# Substitutions in an antibody Fv against a nuclease A inhibitor family protein

The target was a nuclease A inhibitor family protein from Chroococcales: MILKVVKLDALGMNLTTSNPLVTKLSKASEGLVYISESDYPYEVIHWDNPNVPLTKDLIAQKANISEGTPCSEVAFDDFFNLDAPDPDWYGEEEKQEAAKQRNLMKIMKDHLTDLKVYRFGEVEIAIYIVGKAANGEIIGLKTTAIET

The starting Fv, numbered sequentially along each chain, was: VH: EVKLHQSGAELVNPGASVKISCKAPGYTFEDNEIEWVKQRPGHGLEWIGEIFPAYDFINYNEKFKDKATFTADTSSNTAYMQLSSLTSDDSAVYYCAKIREGYWGQGTTVTVSS VL: DIELTQSPSSMYASLGERVTITCKASQDIHNRLNWFQQKPGKSPKTLIYHAEDLQDGVPSRFSGSGSGQDYSLIISSLEFEDMGIYYCLQLFDAPITFGGGTKLELK

Predicted starting complex, target first:
Amino acid sequence: MILKVVKLDALGMNLTTSNPLVTKLSKASEGLVYISESDYPYEVIHWDNPNVPLTKDLIAQKANISEGTPCSEVAFDDFFNLDAPDPDWYGEEEKQEAAKQRNLMKIMKDHLTDLKVYRFGEVEIAIYIVGKAANGEIIGLKTTAIET
Amino acid sequence: EVKLHQSGAELVNPGASVKISCKAPGYTFEDNEIEWVKQRPGHGLEWIGEIFPAYDFINYNEKFKDKATFTADTSSNTAYMQLSSLTSDDSAVYYCAKIREGYWGQGTTVTVSS
Amino acid sequence: DIELTQSPSSMYASLGERVTITCKASQDIHNRLNWFQQKPGKSPKTLIYHAEDLQDGVPSRFSGSGSGQDYSLIISSLEFEDMGIYYCLQLFDAPITFGGGTKLELK
Repeated sequence: MILKVVKLDALGMNLTTSNPLVTKLSKASEGLVYISESDYPYEVIHWDNPNVPLTKDLIAQKANISEGTPCSEVAFDDFFNLDAPDPDWYGEEEKQEAAKQRNLMKIMKDHLTDLKVYRFGEVEIAIYIVGKAANGEIIGLKTTAIET
Repeated sequence: EVKLHQSGAELVNPGASVKISCKAPGYTFEDNEIEWVKQRPGHGLEWIGEIFPAYDFINYNEKFKDKATFTADTSSNTAYMQLSSLTSDDSAVYYCAKIREGYWGQGTTVTVSS
Repeated sequence: DIELTQSPSSMYASLGERVTITCKASQDIHNRLNWFQQKPGKSPKTLIYHAEDLQDGVPSRFSGSGSGQDYSLIISSLEFEDMGIYYCLQLFDAPITFGGGTKLELK
């Protein structure tokens, strides 16, 4: 009698596919927010992916985005504004947060390929920052912007 | 230009433990992962694992998860690797490195007596 | 684990000769590949990072090329001080893995 058991965590994720990169991104994003008219934290995304390119339609499907929702794409480097210096008015807290944001994106660039940033919606915008890991899975971050 | 300084050579008995230190300049200590690497003749180089002190992140190579323990002391800019239950297979040169920045320590030779 | 296969395992070359050492990965590693040199009894010295970028202080006769699974280290004109063992390593996915090395000897 042969018994196959696949164990999943409470969110339906396969425990044997737990990825150290997911853990690293979770720890590196703790306490960070994406700053817009309202600040939202980052959430780690970890989805399986058939061996196909990342597209807005694939991400919309994985994220259960309603049909007809406006979508725009932003270059990864533009979204995080890698080359901008810290504003002069930044105190220590703002400087530390900015450094953590730069480190977060560096981790993503080191370990993910085909990095995409998709923005879904208007006013309340769901933002998905995603790439492909070495094992072909989609890994990234989700946050929200409020823009009026 | 970054200098990673490791503790000196160790001659130890089987079954003992050893703790190797790796000191980095304070301006770079938390910037990237600190990697630990084992080198023996006939076995090439092996990645033991990494510690990222800024994020309290540790990732061990599966082969070494029961052999090595990483810690860090941010106040002294020093990372540590402890090797436990030493056997002759643990005799090697051990490096700390900031591989993403291209910097290597000078190495620490561990010799486990027979 | 991503395997790296270096070729050749050893070679002889003359001063002034162009030397090419190759490293093949078991999967696409997207240029997350470093080259380093190690002389007997010495610690590793990084030559190239990100497949093609020269580390500070490394002579310009060293260069790297490649993409996908196939990478090369090139020494444009061999000098006496270039004798030693050359390794590739990949940093795309954990565990970080190393090539078997290429021993470069003077003819």

All structures and binding effects here were computed rather than measured, and could be mistaken.

## Heavy Phe57Asp + heavy Asn59Ile

In the starting design, the first baseline, heavy Phe57 lay against target Thr23, Lys24 and Lys27, and heavy Asn59 against target Pro20. The mutant was predicted to lower affinity sharply. It could not be placed reliably on the target. Losing the aromatic ring may have mattered, but the two CDR-H2 substitutions were not separated.

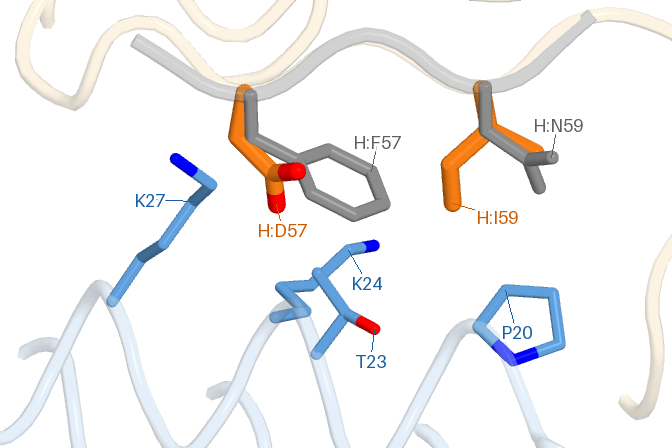
Heavy Phe57Asp + heavy Asn59Ile overlaid on the earlier pose, with old side chains gray, new ones orange, and target Pro20, Thr23, Lys24 and Lys27 blue. These views use one predicted model apiece and draw its polar contacts as dashes; some don't hold up in repeat predictions, and the text doesn't count them.

## Heavy Asn32Gly + light Leu91Ser

Heavy Asn32 in CDR-H1 hydrogen-bonded to target Lys106, while light Leu91 in CDR-L3 grazed target Asp110 and His111. The pair seemed to leave predicted affinity higher, and both substitutions entered the baseline.

Neither new residue made much contact, but heavy Glu33 gained a salt bridge to target Lys106, despite nearing the like-charged Asp110, and heavy Phe52 met target Lys24. The smaller side chains may have let their neighbors settle, though neither substitution could be credited alone.

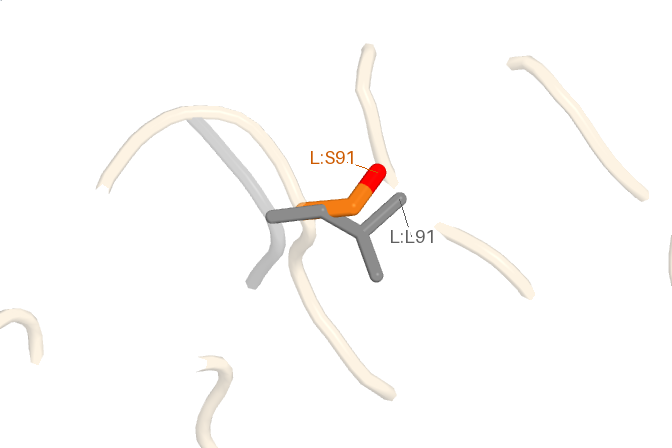
Light Leu91Ser, with no target residue near enough to draw.

## Heavy Tyr55Trp + light Asp93Trp

Heavy Tyr55 in CDR-H2 rested on target Lys27, Ala28 and Asn103, hydrogen-bonding to the last, and light Asp93 touched target Ala134. For this mutant, modelled binding deteriorated greatly. Heavy Trp55 reached target Ile107 without that hydrogen bond, and light Trp93 reached target Asn135. Their bulk perhaps shifted the interface, since heavy Glu33 lost its bridge to target Lys106 and heavy Arg100 lost its bonds to target Asp110 and His111.

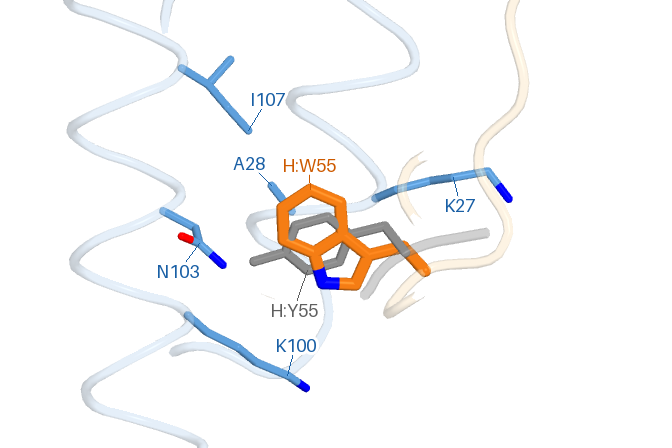
Heavy Tyr55Trp beside target Lys27, Ala28, Asn103 and Ile107.

## Heavy Tyr55Trp

Here heavy Tyr55, with its hydrogen bond to target Asn103, was replaced alone. The substitution was computed to be affinity-lowering. The indole kept the packing partners and added target Lys100, but the hydrogen bond disappeared, as did those from heavy Arg100 and light Phe92 to target His111. Tryptophan was probably too large for this site.

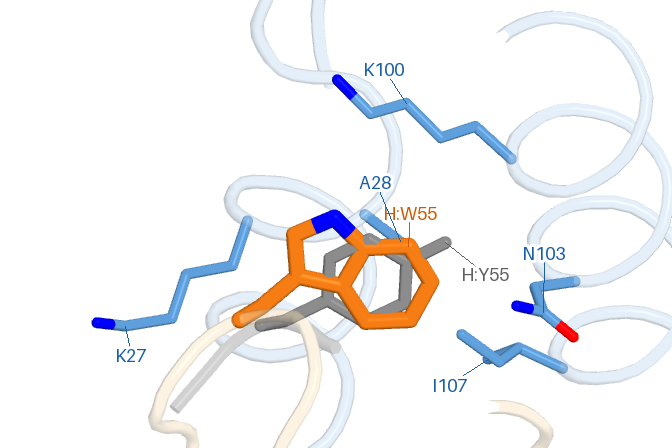
Heavy Tyr55Trp among target Lys27, Ala28, Lys100, Asn103 and Ile107.

## Light Phe92Tyr

Light Phe92 in CDR-L3 contacted target His111, Thr113 and Ala134, with a backbone hydrogen bond to the histidine. Adding a hydroxyl appeared to leave predicted affinity lower. Tyrosine kept the bond but stopped packing against the histidine, and heavy Glu33 lost its bridge to target Lys106. The polar tip may have been hard to accommodate.

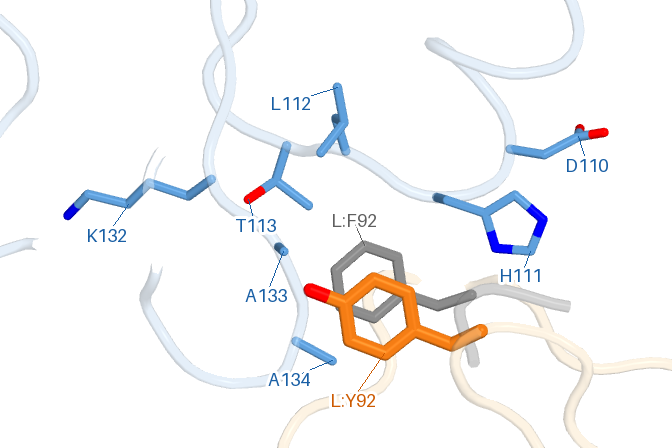
Light Phe92Tyr near target His111, Thr113 and Ala134.

## Heavy Arg100Ser + light Gln27Val

Heavy Arg100 in CDR-H3 formed a salt bridge with target Asp110 and a hydrogen bond with His111, while light Gln27 skimmed target Ala134. For this pair, expected binding persisted about unchanged, and the baseline stayed.

Heavy Ser100 hydrogen-bonded to target Lys106, which lost its bridges to heavy Glu33 and Glu101, and light Val27 made no lasting contact. Removing the arginine's positive charge from beside target Lys24 may have offset the losses.

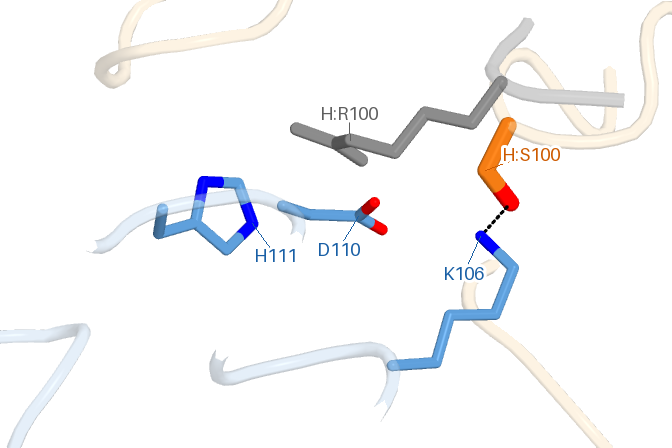
Heavy Arg100Ser with target Lys106, Asp110 and His111.

## Heavy Phe57Asn

In this baseline, heavy Phe57 covered target Pro20, Thr23, Lys24 and Lys27. The mutant was predicted to weaken binding. Asparagine touched only target Lys24, and heavy Glu33 traded its bridge to target Lys106 for a hydrogen bond to His111. A small amide probably could not replace a broad ring lying along the helix.

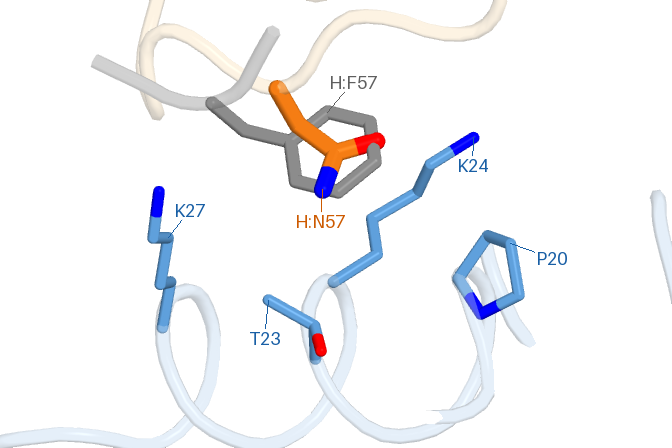
Heavy Phe57Asn against target Pro20, Thr23, Lys24 and Lys27.

## Heavy Glu50Gly

Heavy Glu50 in CDR-H2 formed a salt bridge with target Lys24. Removing its side chain left computed affinity far lower. No dependable complex emerged, suggesting that this charge pair was an anchor, although glycine could also have loosened the local structure.

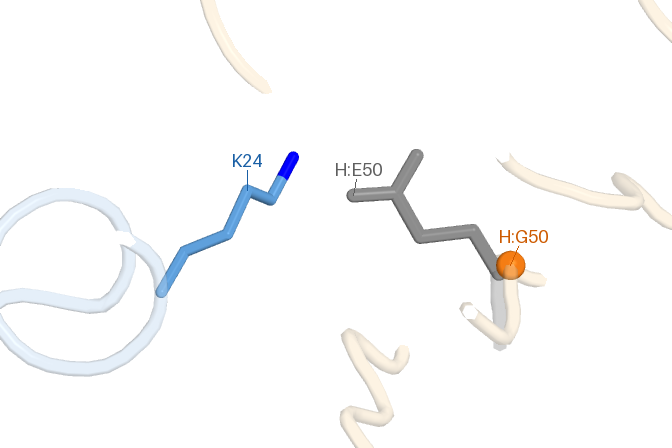
Heavy Glu50Gly overlaid on the earlier pose beside target Lys24.

## Heavy Tyr55Phe

Heavy Tyr55 still sat on target Lys27 and Ala28 and hydrogen-bonded to Asn103. For the phenylalanine mutant, predicted binding improved greatly, and it became the baseline.

The ring kept target Lys27 and Ala28 and exchanged Asn103 for Ile107. Heavy Glu33 also gained packing against target Lys24, and light Gln27 bonded to the backbone of target Ala134. The likely reason was that alanine, isoleucine and a lysine's carbon chain offered a greasy patch, where burying a hydroxyl cost more than its hydrogen bond repaid. Tryptophan had once reached the same isoleucine, so ring size apparently mattered too.

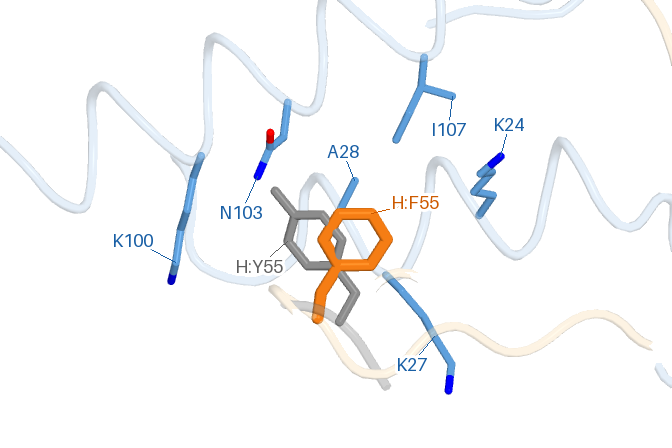
Heavy Tyr55Phe among target Lys27, Ala28, Asn103 and Ile107.

## Heavy Glu33Lys + heavy Phe55Leu

Heavy Glu33 bridged target Lys24 and Lys106, and heavy Phe55 covered target Lys27, Ala28 and Ile107. The mutant was modelled as strongly affinity-lowering. It yielded no trustworthy binding geometry. A positive charge between two lysines was the obvious suspect, but losing the ring may have contributed.

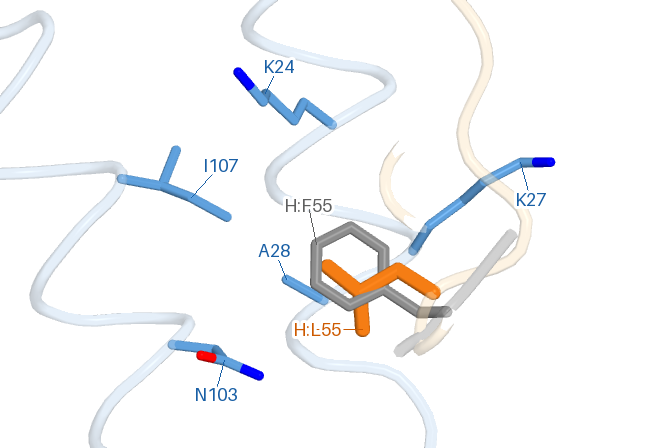
Heavy Phe55Leu overlaid on the earlier pose near target Lys27, Ala28 and Ile107.

## Heavy Glu33Trp + light Ser91Tyr

Heavy Glu33 held those two target lysines, whereas light Ser91 only brushed target Asp110 and His111. These substitutions seemed to leave predicted affinity much lower. The Fv's placement became uncertain, perhaps through lost salt bridges, crowding by two large rings, or both.

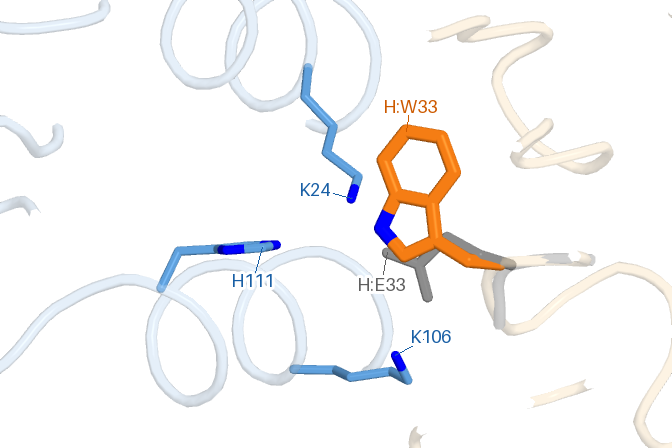
Heavy Glu33Trp overlaid on the earlier pose with target Lys24, Lys106 and His111.

## Light Arg32Tyr

Light Arg32 in CDR-L1 hydrogen-bonded to the backbone of target Lys109, Asp110 and Leu112. For this mutant, computed binding deteriorated severely. No convincing bound arrangement remained. Arginine probably capped the carbonyls exposed at the helix end, a job needing several hydrogen-bond donors where tyrosine offered one.

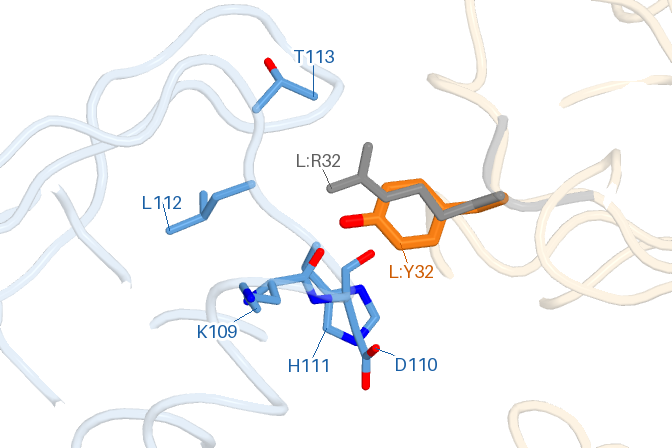
Light Arg32Tyr overlaid on the earlier pose by target Lys109, Asp110 and Leu112.

## Heavy Asp31Lys

Heavy Asp31 in CDR-H1 made only glancing contact with target Asn103 and Lys106. The substitution was predicted to preserve affinity and was not kept. Lysine stayed equally peripheral, which probably explained the tolerance for reversed charge.

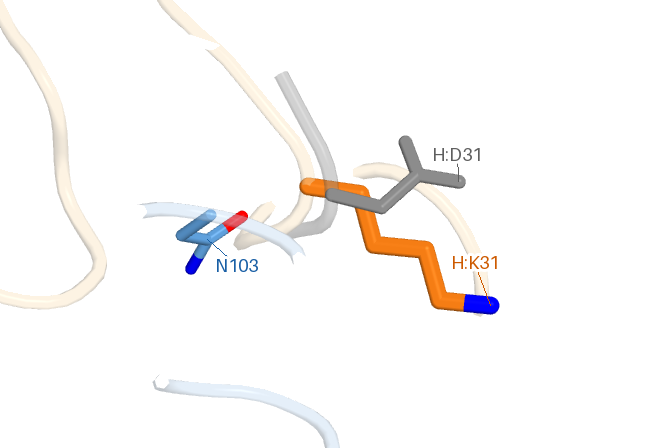
Heavy Asp31Lys near target Asn103.

## Heavy Glu30Thr + light Phe92Leu

Heavy Glu30 bonded through its backbone to target Asn103, and light Phe92 did likewise to target His111, also touching Thr113 and Ala134. The pair appeared to leave modelled affinity where it was, so the baseline stood. Both bonds survived, although leucine no longer reached target Thr113. Reliance on main-chain atoms may have made these replacements tolerable.

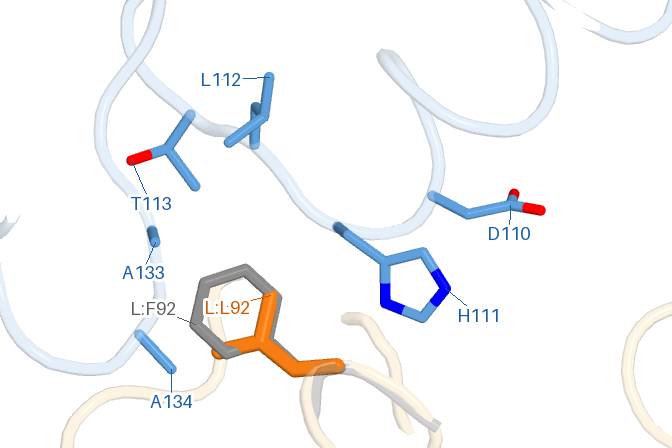
Light Phe92Leu beside target His111, Thr113 and Ala134.

## Heavy Asp31Tyr + light Phe92Val

Heavy Asp31 hardly met the target, while light Phe92 lay across target His111, Thr113 and Ala134. Predicted binding again persisted about unchanged, and neither substitution was retained. Valine kept the backbone bond but packed against only target Ala134, while tyrosine picked up target Arg102 and Lys106. Gains and losses may have cancelled.

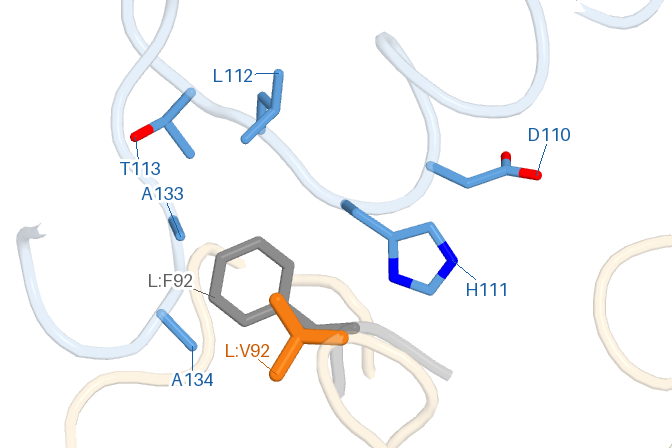
Light Phe92Val beside target His111, Thr113 and Ala134.

## Heavy Glu33Arg

Heavy Glu33, the partner of target Lys24 and Lys106, was now replaced alone. The mutant was computed to lower affinity drastically. No reliable complex was found, consistent with repulsion from both lysines and with the earlier mutants that removed this acid.

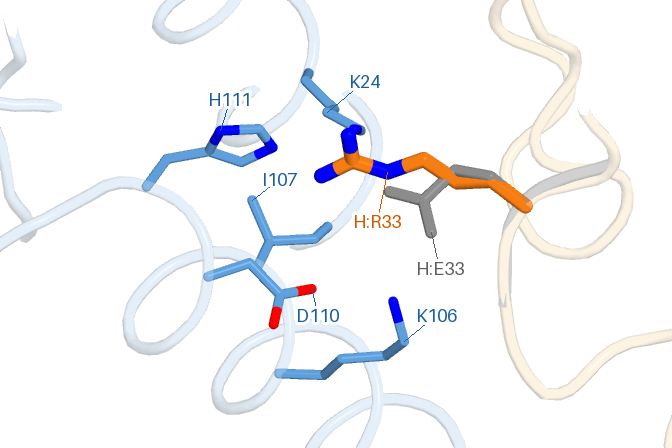
Heavy Glu33Arg overlaid on the earlier pose among target Lys24, Lys106 and Asp110.

## Heavy Glu33Asp + heavy Phe55Trp

Heavy Glu33 spanned both target lysines, and heavy Phe55 occupied the patch at target Lys27, Ala28 and Ile107. The pair seemed to leave predicted affinity lower. Aspartate bridged only target Lys24, while tryptophan added contact with target Asn103, which lost its bond to heavy Glu30. A shorter acid and an oversized ring could each have contributed.

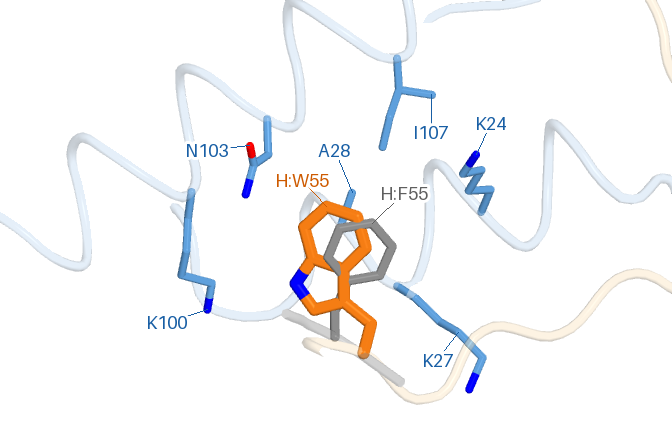
Heavy Phe55Trp among target Lys27, Ala28, Asn103 and Ile107.

## Heavy Asn32Gly + heavy Tyr55Phe + light Leu91Ser

The best design carried these three substitutions and was predicted to bind far better than the start: VH: EVKLHQSGAELVNPGASVKISCKAPGYTFEDGEIEWVKQRPGHGLEWIGEIFPAFDFINYNEKFKDKATFTADTSSNTAYMQLSSLTSDDSAVYYCAKIREGYWGQGTTVTVSS VL: DIELTQSPSSMYASLGERVTITCKASQDIHNRLNWFQQKPGKSPKTLIYHAEDLQDGVPSRFSGSGSGQDYSLIISSLEFEDMGIYYCLQSFDAPITFGGGTKLELK

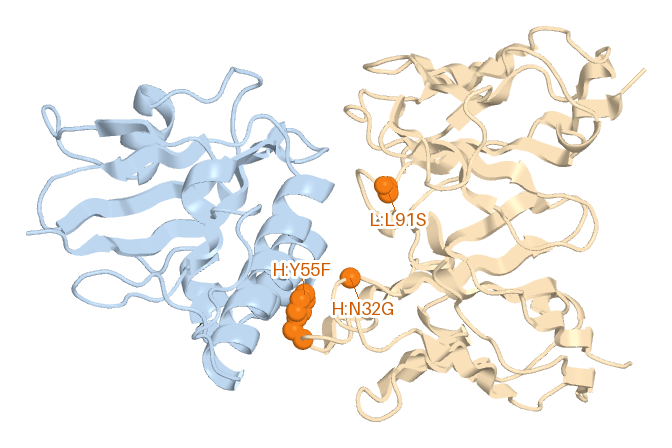
The whole final complex, with the target pale blue, the binder pale orange and the substituted side chains as orange spheres.

The predictions favored glutamates at heavy 33 and 50, both meeting target Lys24 and the former also reaching Lys106. They favored phenylalanines at heavy 55 and 57 against the target's helices, and arginine at light 32 against the backbone of target Lys109, Asp110 and Leu112. Glycine at heavy 32 and serine at light 91 helped as a pair. Heavy 31 was permissive, while heavy 30 and 100 and light 27 and 92 tolerated particular paired substitutions.

The changes to avoid, by these predictions, were a positive charge at heavy 33, loss of either key acid or of light Arg32, tyrosine or tryptophan at heavy 55, a small polar residue at heavy 57, and tyrosine at light 92.